# Substitutions in an antibody Fv against a BrnT family toxin

The target was a BrnT family toxin from Betaproteobacteria, possibly a single domain of it: MAAALEWDSAVIWPDTRRQYGEPRMAAIGYIGLRLYYVVFVDRAESRRVISLRKANQREVKRYAEA

The starting antibody Fv was: VH: QVQLQESGPGLVKPSETLSLTCTVSGGSVSTRYALWGWIRQPPGKGLEWIGSILHTGIAYYNPSLKSRVTISVDTSKNQFSLKMNSMTAADTAVYYCARTESRKSGTSGYSRLFFIEYWGQGTLVTVSS VL: QSALTQPPSVSGAPGQRVAISCTGSSAKYVLSKDIHWYQQLPRTAPKLLIYGRDKRASGVPDRFSGSQSGTSASLVITGLQPEDEADYFCQSRLILEEALVFGTGTKVTVL

Backbone model:
Amino acid sequence: MAAALEWDSAVIWPDTRRQYGEPRMAAIGYIGLRLYYVVFVDRAESRRVISLRKANQREVKRYAEA
Amino acid sequence: QVQLQESGPGLVKPSETLSLTCTVSGGSVSTRYALWGWIRQPPGKGLEWIGSILHTGIAYYNPSLKSRVTISVDTSKNQFSLKMNSMTAADTAVYYCARTESRKSGTSGYSRLFFIEYWGQGTLVTVSS
Amino acid sequence: QSALTQPPSVSGAPGQRVAISCTGSSAKYVLSKDIHWYQQLPRTAPKLLIYGRDKRASGVPDRFSGSQSGTSASLVITGLQPEDEADYFCQSRLILEEALVFGTGTKVTVL
Repeated sequence: MAAALEWDSAVIWPDTRRQYGEPRMAAIGYIGLRLYYVVFVDRAESRRVISLRKANQREVKRYAEA
Repeated sequence: QVQLQESGPGLVKPSETLSLTCTVSGGSVSTRYALWGWIRQPPGKGLEWIGSILHTGIAYYNPSLKSRVTISVDTSKNQFSLKMNSMTAADTAVYYCARTESRKSGTSGYSRLFFIEYWGQGTLVTVSS
Repeated sequence: QSALTQPPSVSGAPGQRVAISCTGSSAKYVLSKDIHWYQQLPRTAPKLLIYGRDKRASGVPDRFSGSQSGTSASLVITGLQPEDEADYFCQSRLILEEALVFGTGTKVTVL
């Protein structure tokens, strides 16, 4: 599922919650017809997805306005 | 140039399953961002989107039809297909296969447009008792 | 999919202007620029006419134009020609419901 996300058009920002040694990132991006909300951590050569869910109405608005 | 061609039976008995295939030529079903879809039109009536699928197998369906529809893709044959269970006379329609484009909006790099640039010729399916 | 409403028919003489509205029952059906228009000539498949609210598809004459005001989109045909007699459909999508939605359709008659 996460591999199908269109990362090159995703809106990405730091997760507001503090992380132990690794900053969490959040993103909104398309998979097919639907926007998804993703939390992930970038490491030197990899991206680890922590969670993936459908974006809610507020997050869809944020994507449209960014 | 991409071309789409529907194939399958033109007549289906009530309660049976419709099975249609769309063959893609001049392009690949693995095209990035494309959604491969089915739309139908009862005689003299409007267009109804049935569903669409990415080449990865992720599919989206019209909520009113979702319980009896399955769309699948076969990348090795450059085809995608529709199965619709429990056909009734109300399902008599022309069935189109189509490719939906997903294109960034020209005024925002974060908005996407979803529209259908390529349509098959359509195939009439009659449900007759 | 009755979420996008169009007039059932409009008519005009050759050379005249006709306009076709496409109105959503909710703002979420008519997203900014995510409104597209298709022309369907008799006994043929639909053909993309306008995408992204106001962009003409390849080969579409300048007499076709699209716009949006508030919750309503519009397709305008100026200099109406006999070959423009067809059915016209708008299309958008429901982001939260993961669905494409077609308008109810408008028959254009050239008198």

The site centred on the target's Y30 to L35, where the G32–L33 turn joins two strands. It also took in the acidic E6 and D8, the basic K54, and the helix around V60 and Y63.

All structures and binding effects here were computed, so however plausible, they remain unmeasured predictions. Numbering runs sequentially along each chain. Binder residues carry VH or VL, and unprefixed residues are the target's. Each trial was compared with the parent, the best design up to that point.

## CDR-H3 and the target's flanks

Trial 1 substituted R to M at VH position 32 and Y to V at VH position 110. The arginine had no steady contact, while the tyrosine lay against target V11, Y63 and A66, its backbone hydrogen bonding to Y63. Predicted binding was on par with the parent, which was kept. Neither new residue held onto the target, suggesting that the tyrosine's contacts were dispensable.

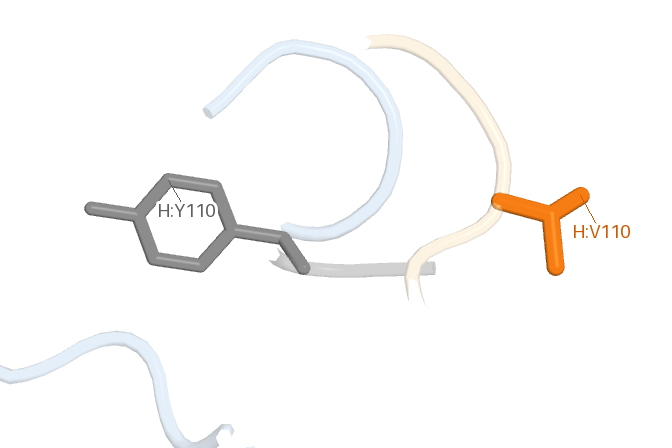
Y to V at VH position 110, with the old binder overlaid on the new pose and no target residue near enough to draw; close-ups show old side chains gray, new ones orange and target residues blue. Throughout, dashed lines are the polar contacts of just the one model drawn; only those that persist from model to model count as bonds in the text.

Trial 2 made S to T at VH position 111 and R to I at VH position 112. The serine grazed target Y63, and the arginine lay against Y30 and formed a salt bridge with E6. The pair was predicted to weaken binding and was dropped. No reliable pose emerged. Losing the positive charge beside E6 was a plausible cause, though the threonine may have contributed.

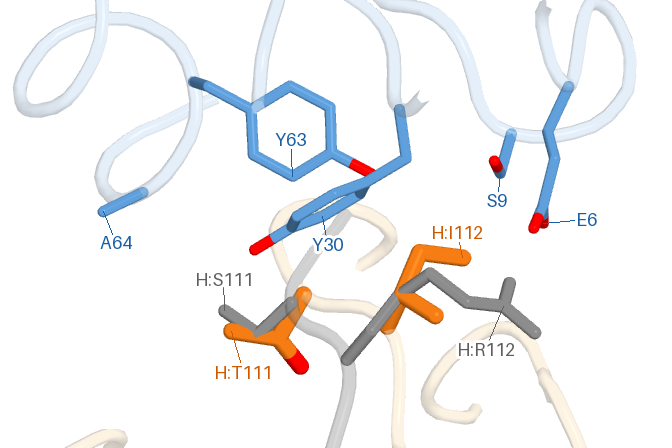
R to I at VH position 112 and S to T at VH position 111, with target E6, S9, Y30, Y63 and A64.

Trial 3 introduced G to H at VH position 109, which skimmed target S9, and I to L at VL position 95, which rested on L35 and V60. With these in place, predicted affinity held, and the parent stayed. The histidine only brushed A66 and the leucine kept V60, so the exact shape of this nonpolar side chain seemed to matter little.

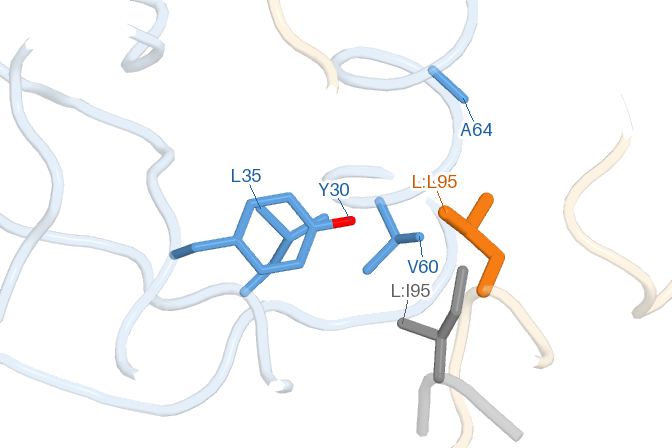
I to L at VL position 95, with target Y30, L35, V60 and A64.

## Around the G32–L33 turn

Trial 4 combined L to Y at VH position 35 with Y to L at VH position 60. Both old residues touched target L33, and the tyrosine also covered G32 and hydrogen bonded to the I31 backbone. This was a large predicted loss and was discarded. The complex could not be modelled with confidence. A bulky ring at 35 may have crowded L33, or leucine at 60 may have covered the turn poorly.

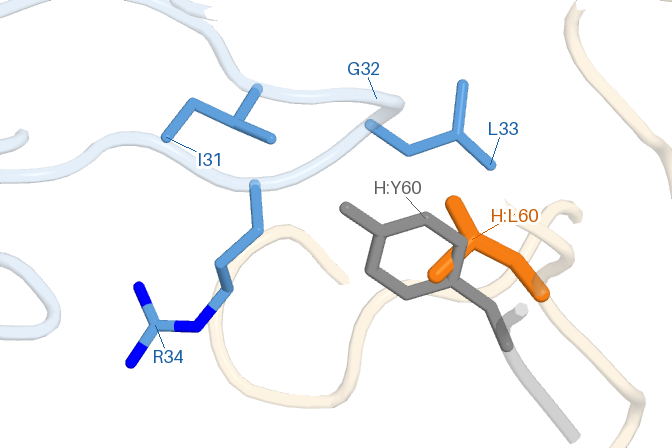
Y to L at VH position 60, with target I31, G32, L33 and R34.

Trial 5 changed E to W at VL position 98 and L to F at VL position 100. The glutamate formed salt bridges with target R34 and K54, and the leucine grazed L33. The variant was predicted to bind far worse and was set aside. Without a dependable pose, the cause could only be inferred: lost charge pairing, added bulk, or both.

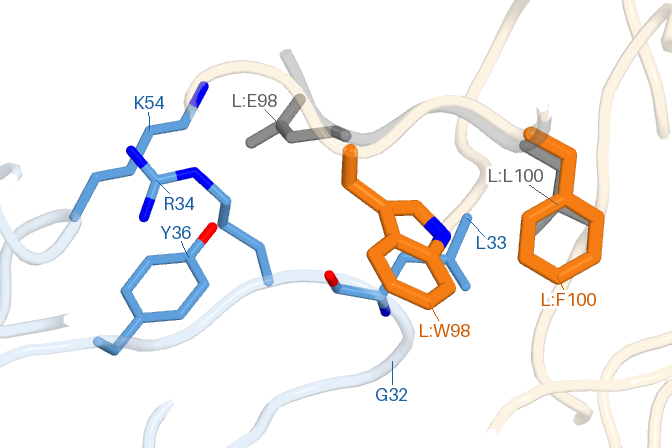
E to W at VL position 98 and L to F at VL position 100, overlaid on the parent's pose, with target G32, L33, R34, Y36 and K54.

Trial 6 paired L to V at VH position 54, which lay on target G32, with R to Y at VH position 112, the partner of E6 and Y30. Modelled binding was far looser, so the parent remained. The pose was again uncertain. Tyrosine could not replace the arginine's charge, and the shorter valine may also have left G32 uncovered.

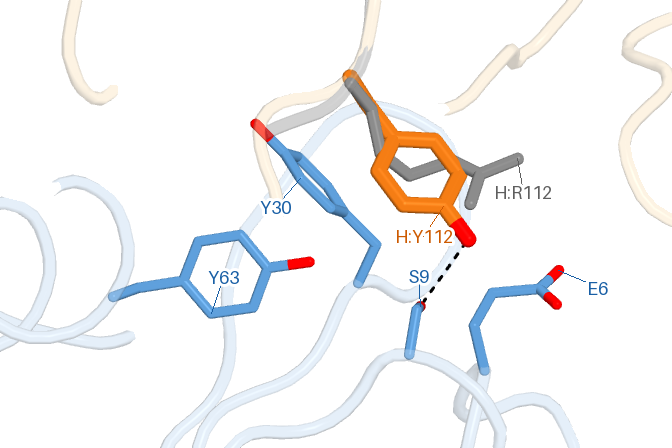
R to Y at VH position 112, with target E6, S9, Y30 and Y63.

Trial 7 made I to E at VH position 58 and Y to F at VH position 60. The isoleucine lightly touched target M1, A4 and I31, while the tyrosine covered G32 and L33 and bonded to the I31 backbone. The substitutions were predicted to strengthen binding, and this became the parent. VH E58 formed a salt bridge with R34, and VH F60 lay across G32, L33 and R34. The new charge pair plausibly helped, and the ring apparently managed without its hydroxyl, but neither change was tested alone.

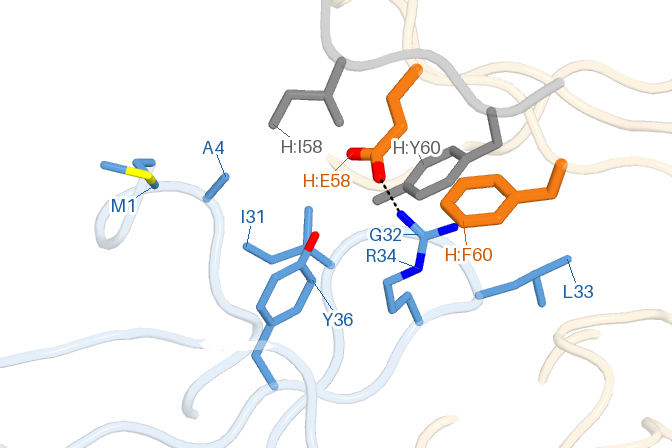
Y to F at VH position 60 and I to E at VH position 58, with target M1, A4, I31, G32, L33, R34 and Y36.

## CDR-H3, CDR-L3 and CDR-H2

Trial 8 substituted Y to K at VH position 110, by then only brushing target S9 and Y63, and F to H at VH position 114, which rested on Y30 and L33. Predicted affinity fell, and neither was kept. The lysine hydrogen bonded to the A66 backbone, and the histidine to that of G32. The histidine kept L33 but lost Y30, so the added bonds perhaps failed to repay lost nonpolar contact.

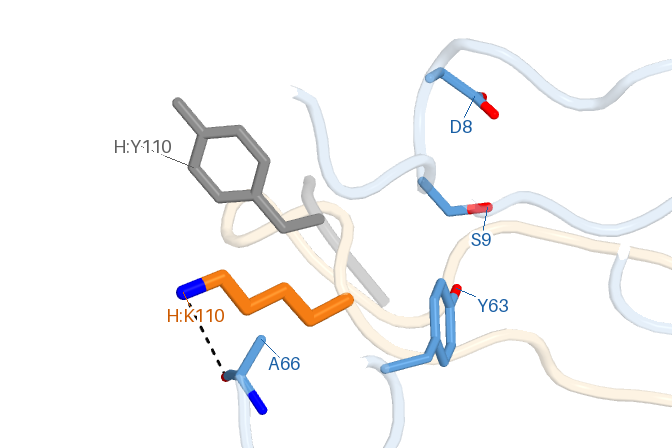
Y to K at VH position 110, with target D8, S9, Y63 and A66.

Trial 9 made G to K at VH position 109, at the fringe of target D8 and S9, and I to R at VL position 95, which sat on V60. The result was a predicted loss, leaving the parent unchanged. The lysine stayed peripheral and the arginine found no steady partner, probably because a charged group suited the nonpolar V60 patch poorly.

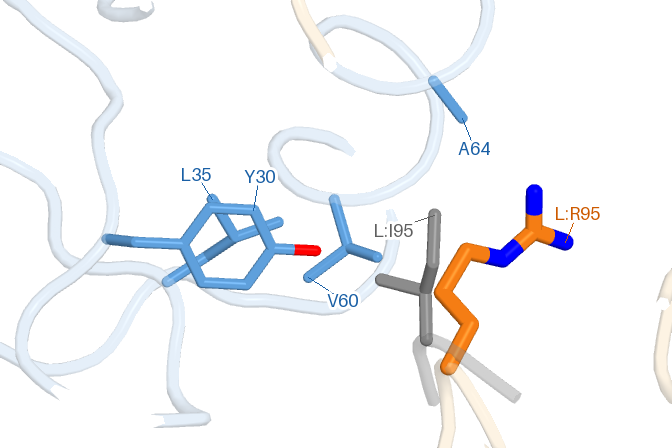
I to R at VL position 95, with target Y30, L35, V60 and A64.

Trial 10 changed L to R at VH position 54, which touched target I31 and G32, and F to I at VH position 60, which spanned G32 to R34. The variant was expected to bind much more weakly and was rejected. It gave no trustworthy pose. As in trial 4, an aliphatic residue had replaced the ring, hinting that the turn needed a flat face, although an arginine near R34 could also have hurt.

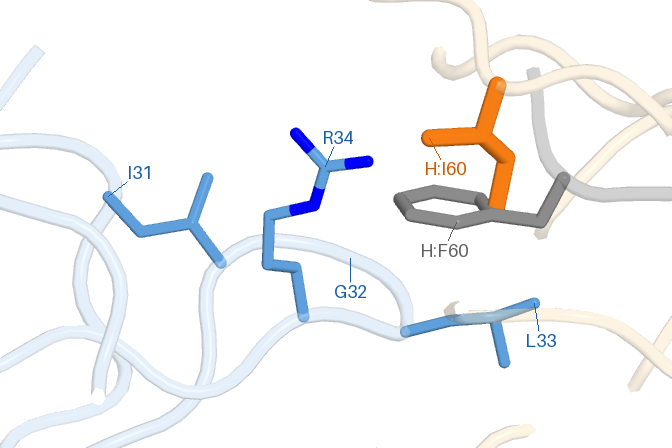
F to I at VH position 60, with target I31, G32, L33 and R34.

## CDR-H1 and the E6 loop

Trial 11 combined R to S at VH position 32 with R to N at VL position 93. The VH arginine then hydrogen bonded to the target A3 backbone, and the VL arginine lay against Y30 and bonded to it. Computed binding was level with the parent, which was retained. The serine lost contact and the asparagine only grazed Y30. New contacts elsewhere, including a bond from VL K33 to the A66 backbone, may have compensated.

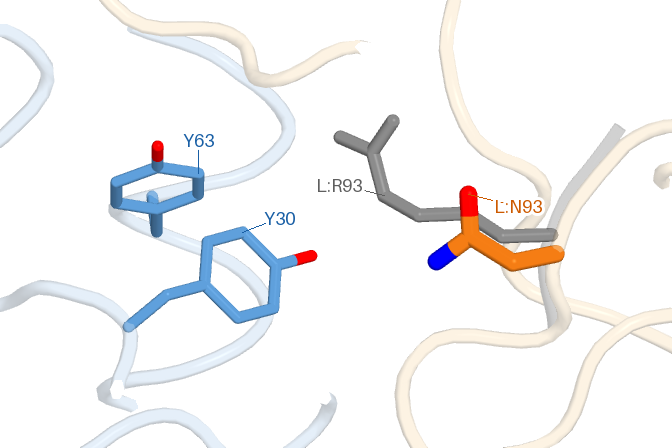
R to N at VL position 93, with target Y30 and Y63.

Trial 12 made Y to D at VH position 33, whose ring lay against target E6, and again R to N at VL position 93, beside Y30. The pair was predicted to tighten binding and gave the next parent. The asparagine again skimmed Y30, and VH R32 gained a salt bridge with E6. Comparison with trial 11 pointed to the aspartate, with VH R32 retained. Yet the aspartate sat near the like-charged E6, so its own contacts did not explain the gain.

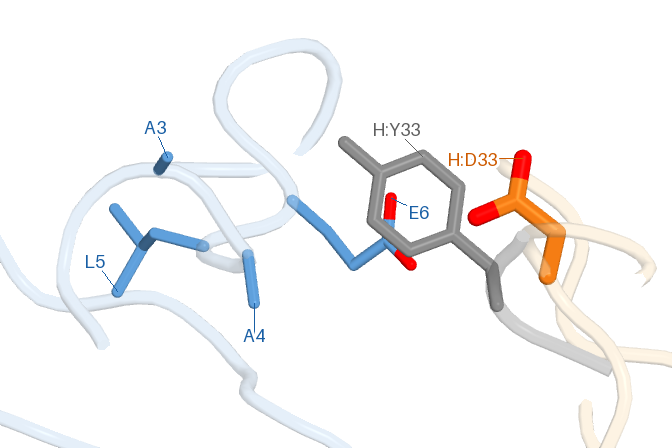
Y to D at VH position 33, with target A3, A4, L5 and E6.

Trial 13 substituted R to F at VH position 32, now paired with target E6, and K to A at VL position 33, which bonded to the A64 and A66 backbones. Predicted affinity was essentially unchanged, and the parent stood. The phenylalanine merely brushed E6 and the alanine had no steady contact, so these polar links seemed to add little.

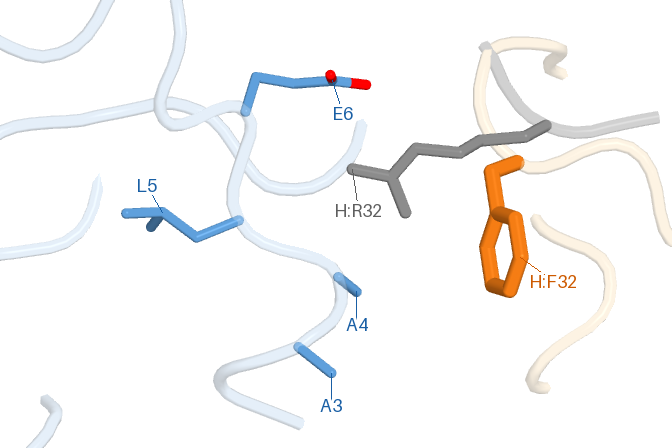
R to F at VH position 32, with target A3, A4, L5 and E6.

Trial 14 made E to T at VH position 58 and R to M at VH position 112. The glutamate engaged target R34 and Y36, while the arginine touched Y30, paired with E6 and D8, and hydrogen bonded to S9. This was a computed loss and was not carried forward. The threonine lost contact, and VH R32 let go of E6. The methionine still lay against E6, S9 and Y30, suggesting that filling the space could not make up for the missing charges.

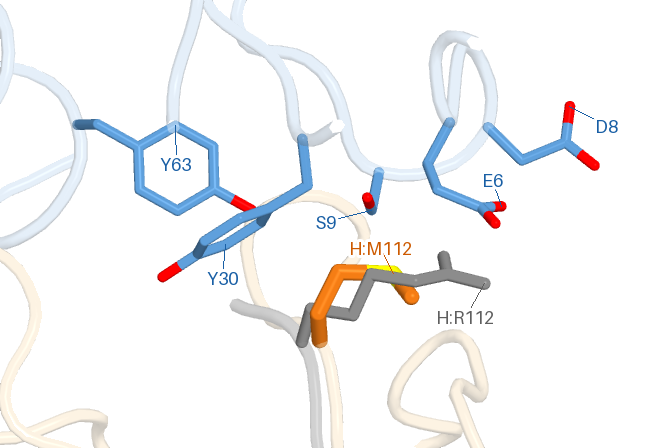
R to M at VH position 112, with target E6, D8, S9, Y30 and Y63.

## The CDR-H3 tip and CDR-L3

Trial 15 changed G to Y at VH position 109 and S to E at VH position 111. The glycine grazed target D8 and S9, and the serine S9 and Y63. The variant was predicted to bind about as well, so the parent stayed. The same glancing contacts persisted, as expected for positions on the rim.

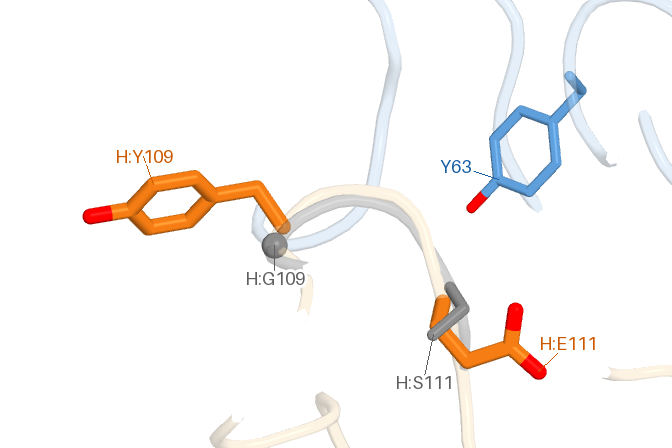
S to E at VH position 111 and G to Y at VH position 109, with target Y63.

Trial 16 paired Y to S at VH position 110 with L to R at VL position 100. The tyrosine touched target A10, V11 and A66 and bonded through its backbone to Y63, and the leucine rested on L33. Modelled binding was much looser, and the pair was dropped. No convincing pose was found. Since trial 1 had tolerated losing the tyrosine, a charge against nonpolar L33 was the likelier cause.

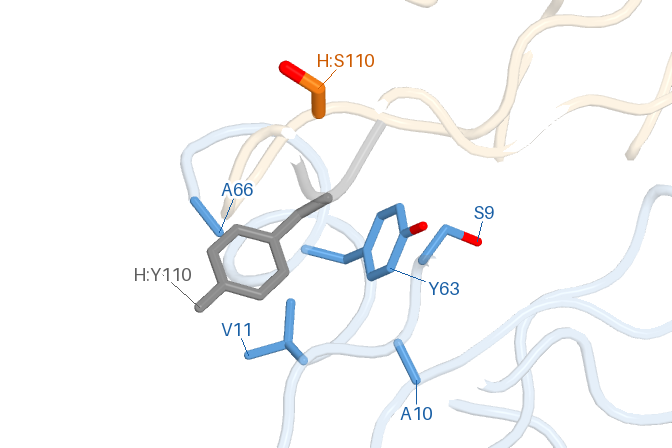
Y to S at VH position 110, overlaid on the parent's pose, with target S9, A10, V11, Y63 and A66.

Trial 17 made G to L at VH position 109, near target D8 and S9, and E to R at VL position 98, which touched L33 and paired with R34. The substitutions were predicted to weaken binding sharply and were discarded. The pose was unreliable. Position 109 had accepted bulky residues before, so reversing the charge beside R34 probably did the damage.

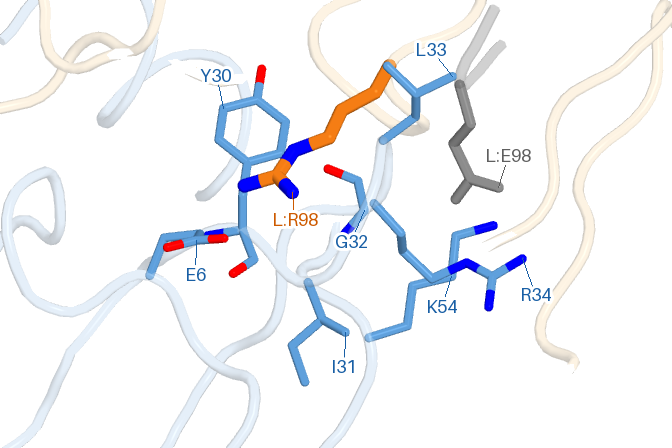
E to R at VL position 98, overlaid on the parent's pose, with target E6, Y30, I31, G32, L33, R34 and K54.

Trial 18 introduced Y to K at VH position 110, which contacted target A10, V11, Y63 and A66, and I to P at VL position 95, which lay on L35 and V60. Predicted affinity rose, and the variant became the parent. The lysine kept V11, the proline kept V60, and VL N93 gained a hydrogen bond to Y30. Proline may have steadied CDR-L3, though its effect was not isolated. The same lysine had featured in trial 8, which cast more suspicion on the histidine there.

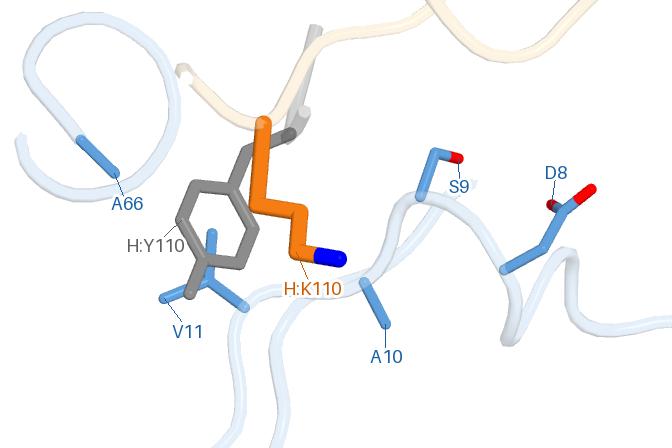
Y to K at VH position 110, with target D8, S9, A10, V11 and A66.

## The whole interface

The best design came from trial 18, carrying VH D33, E58, F60 and K110 with VL N93 and P95. It had a confidently modelled interface and was predicted to bind far better than the start.

Its sequence was: VH: QVQLQESGPGLVKPSETLSLTCTVSGGSVSTRDALWGWIRQPPGKGLEWIGSILHTGEAFYNPSLKSRVTISVDTSKNQFSLKMNSMTAADTAVYYCARTESRKSGTSGKSRLFFIEYWGQGTLVTVSS VL: QSALTQPPSVSGAPGQRVAISCTGSSAKYVLSKDIHWYQQLPRTAPKLLIYGRDKRASGVPDRFSGSQSGTSASLVITGLQPEDEADYFCQSNLPLEEALVFGTGTKVTVL

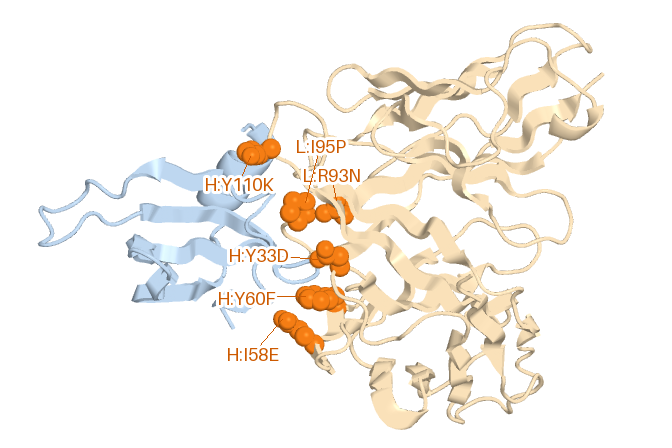
The final complex, with the target pale blue, the binder pale orange and side chains that differ from the start as orange spheres.

Because substitutions came in pairs, preferences at single positions remained inferences. The predictions favored a nonpolar cradle for the target's G32–L33 turn, built from aromatic rings at VH 60 and 114, leucines at VH 35, VH 54 and VL 100, and VH W49. On either side they favored complementary charges: arginine at VH 112 for target E6 and D8, glutamate at VL 98 for R34 and K54, and glutamate at VH 58 for R34. Target V60 suited a nonpolar residue at VL 95.

VH 32 and 109 to 111 appeared more permissive, and the apparent benefit of VH D33 stayed unexplained. The predictions argued against removing or reversing the charges at VH 112 and VL 98, giving up the ring at VH 60, or putting extra bulk or positive charge against the turn.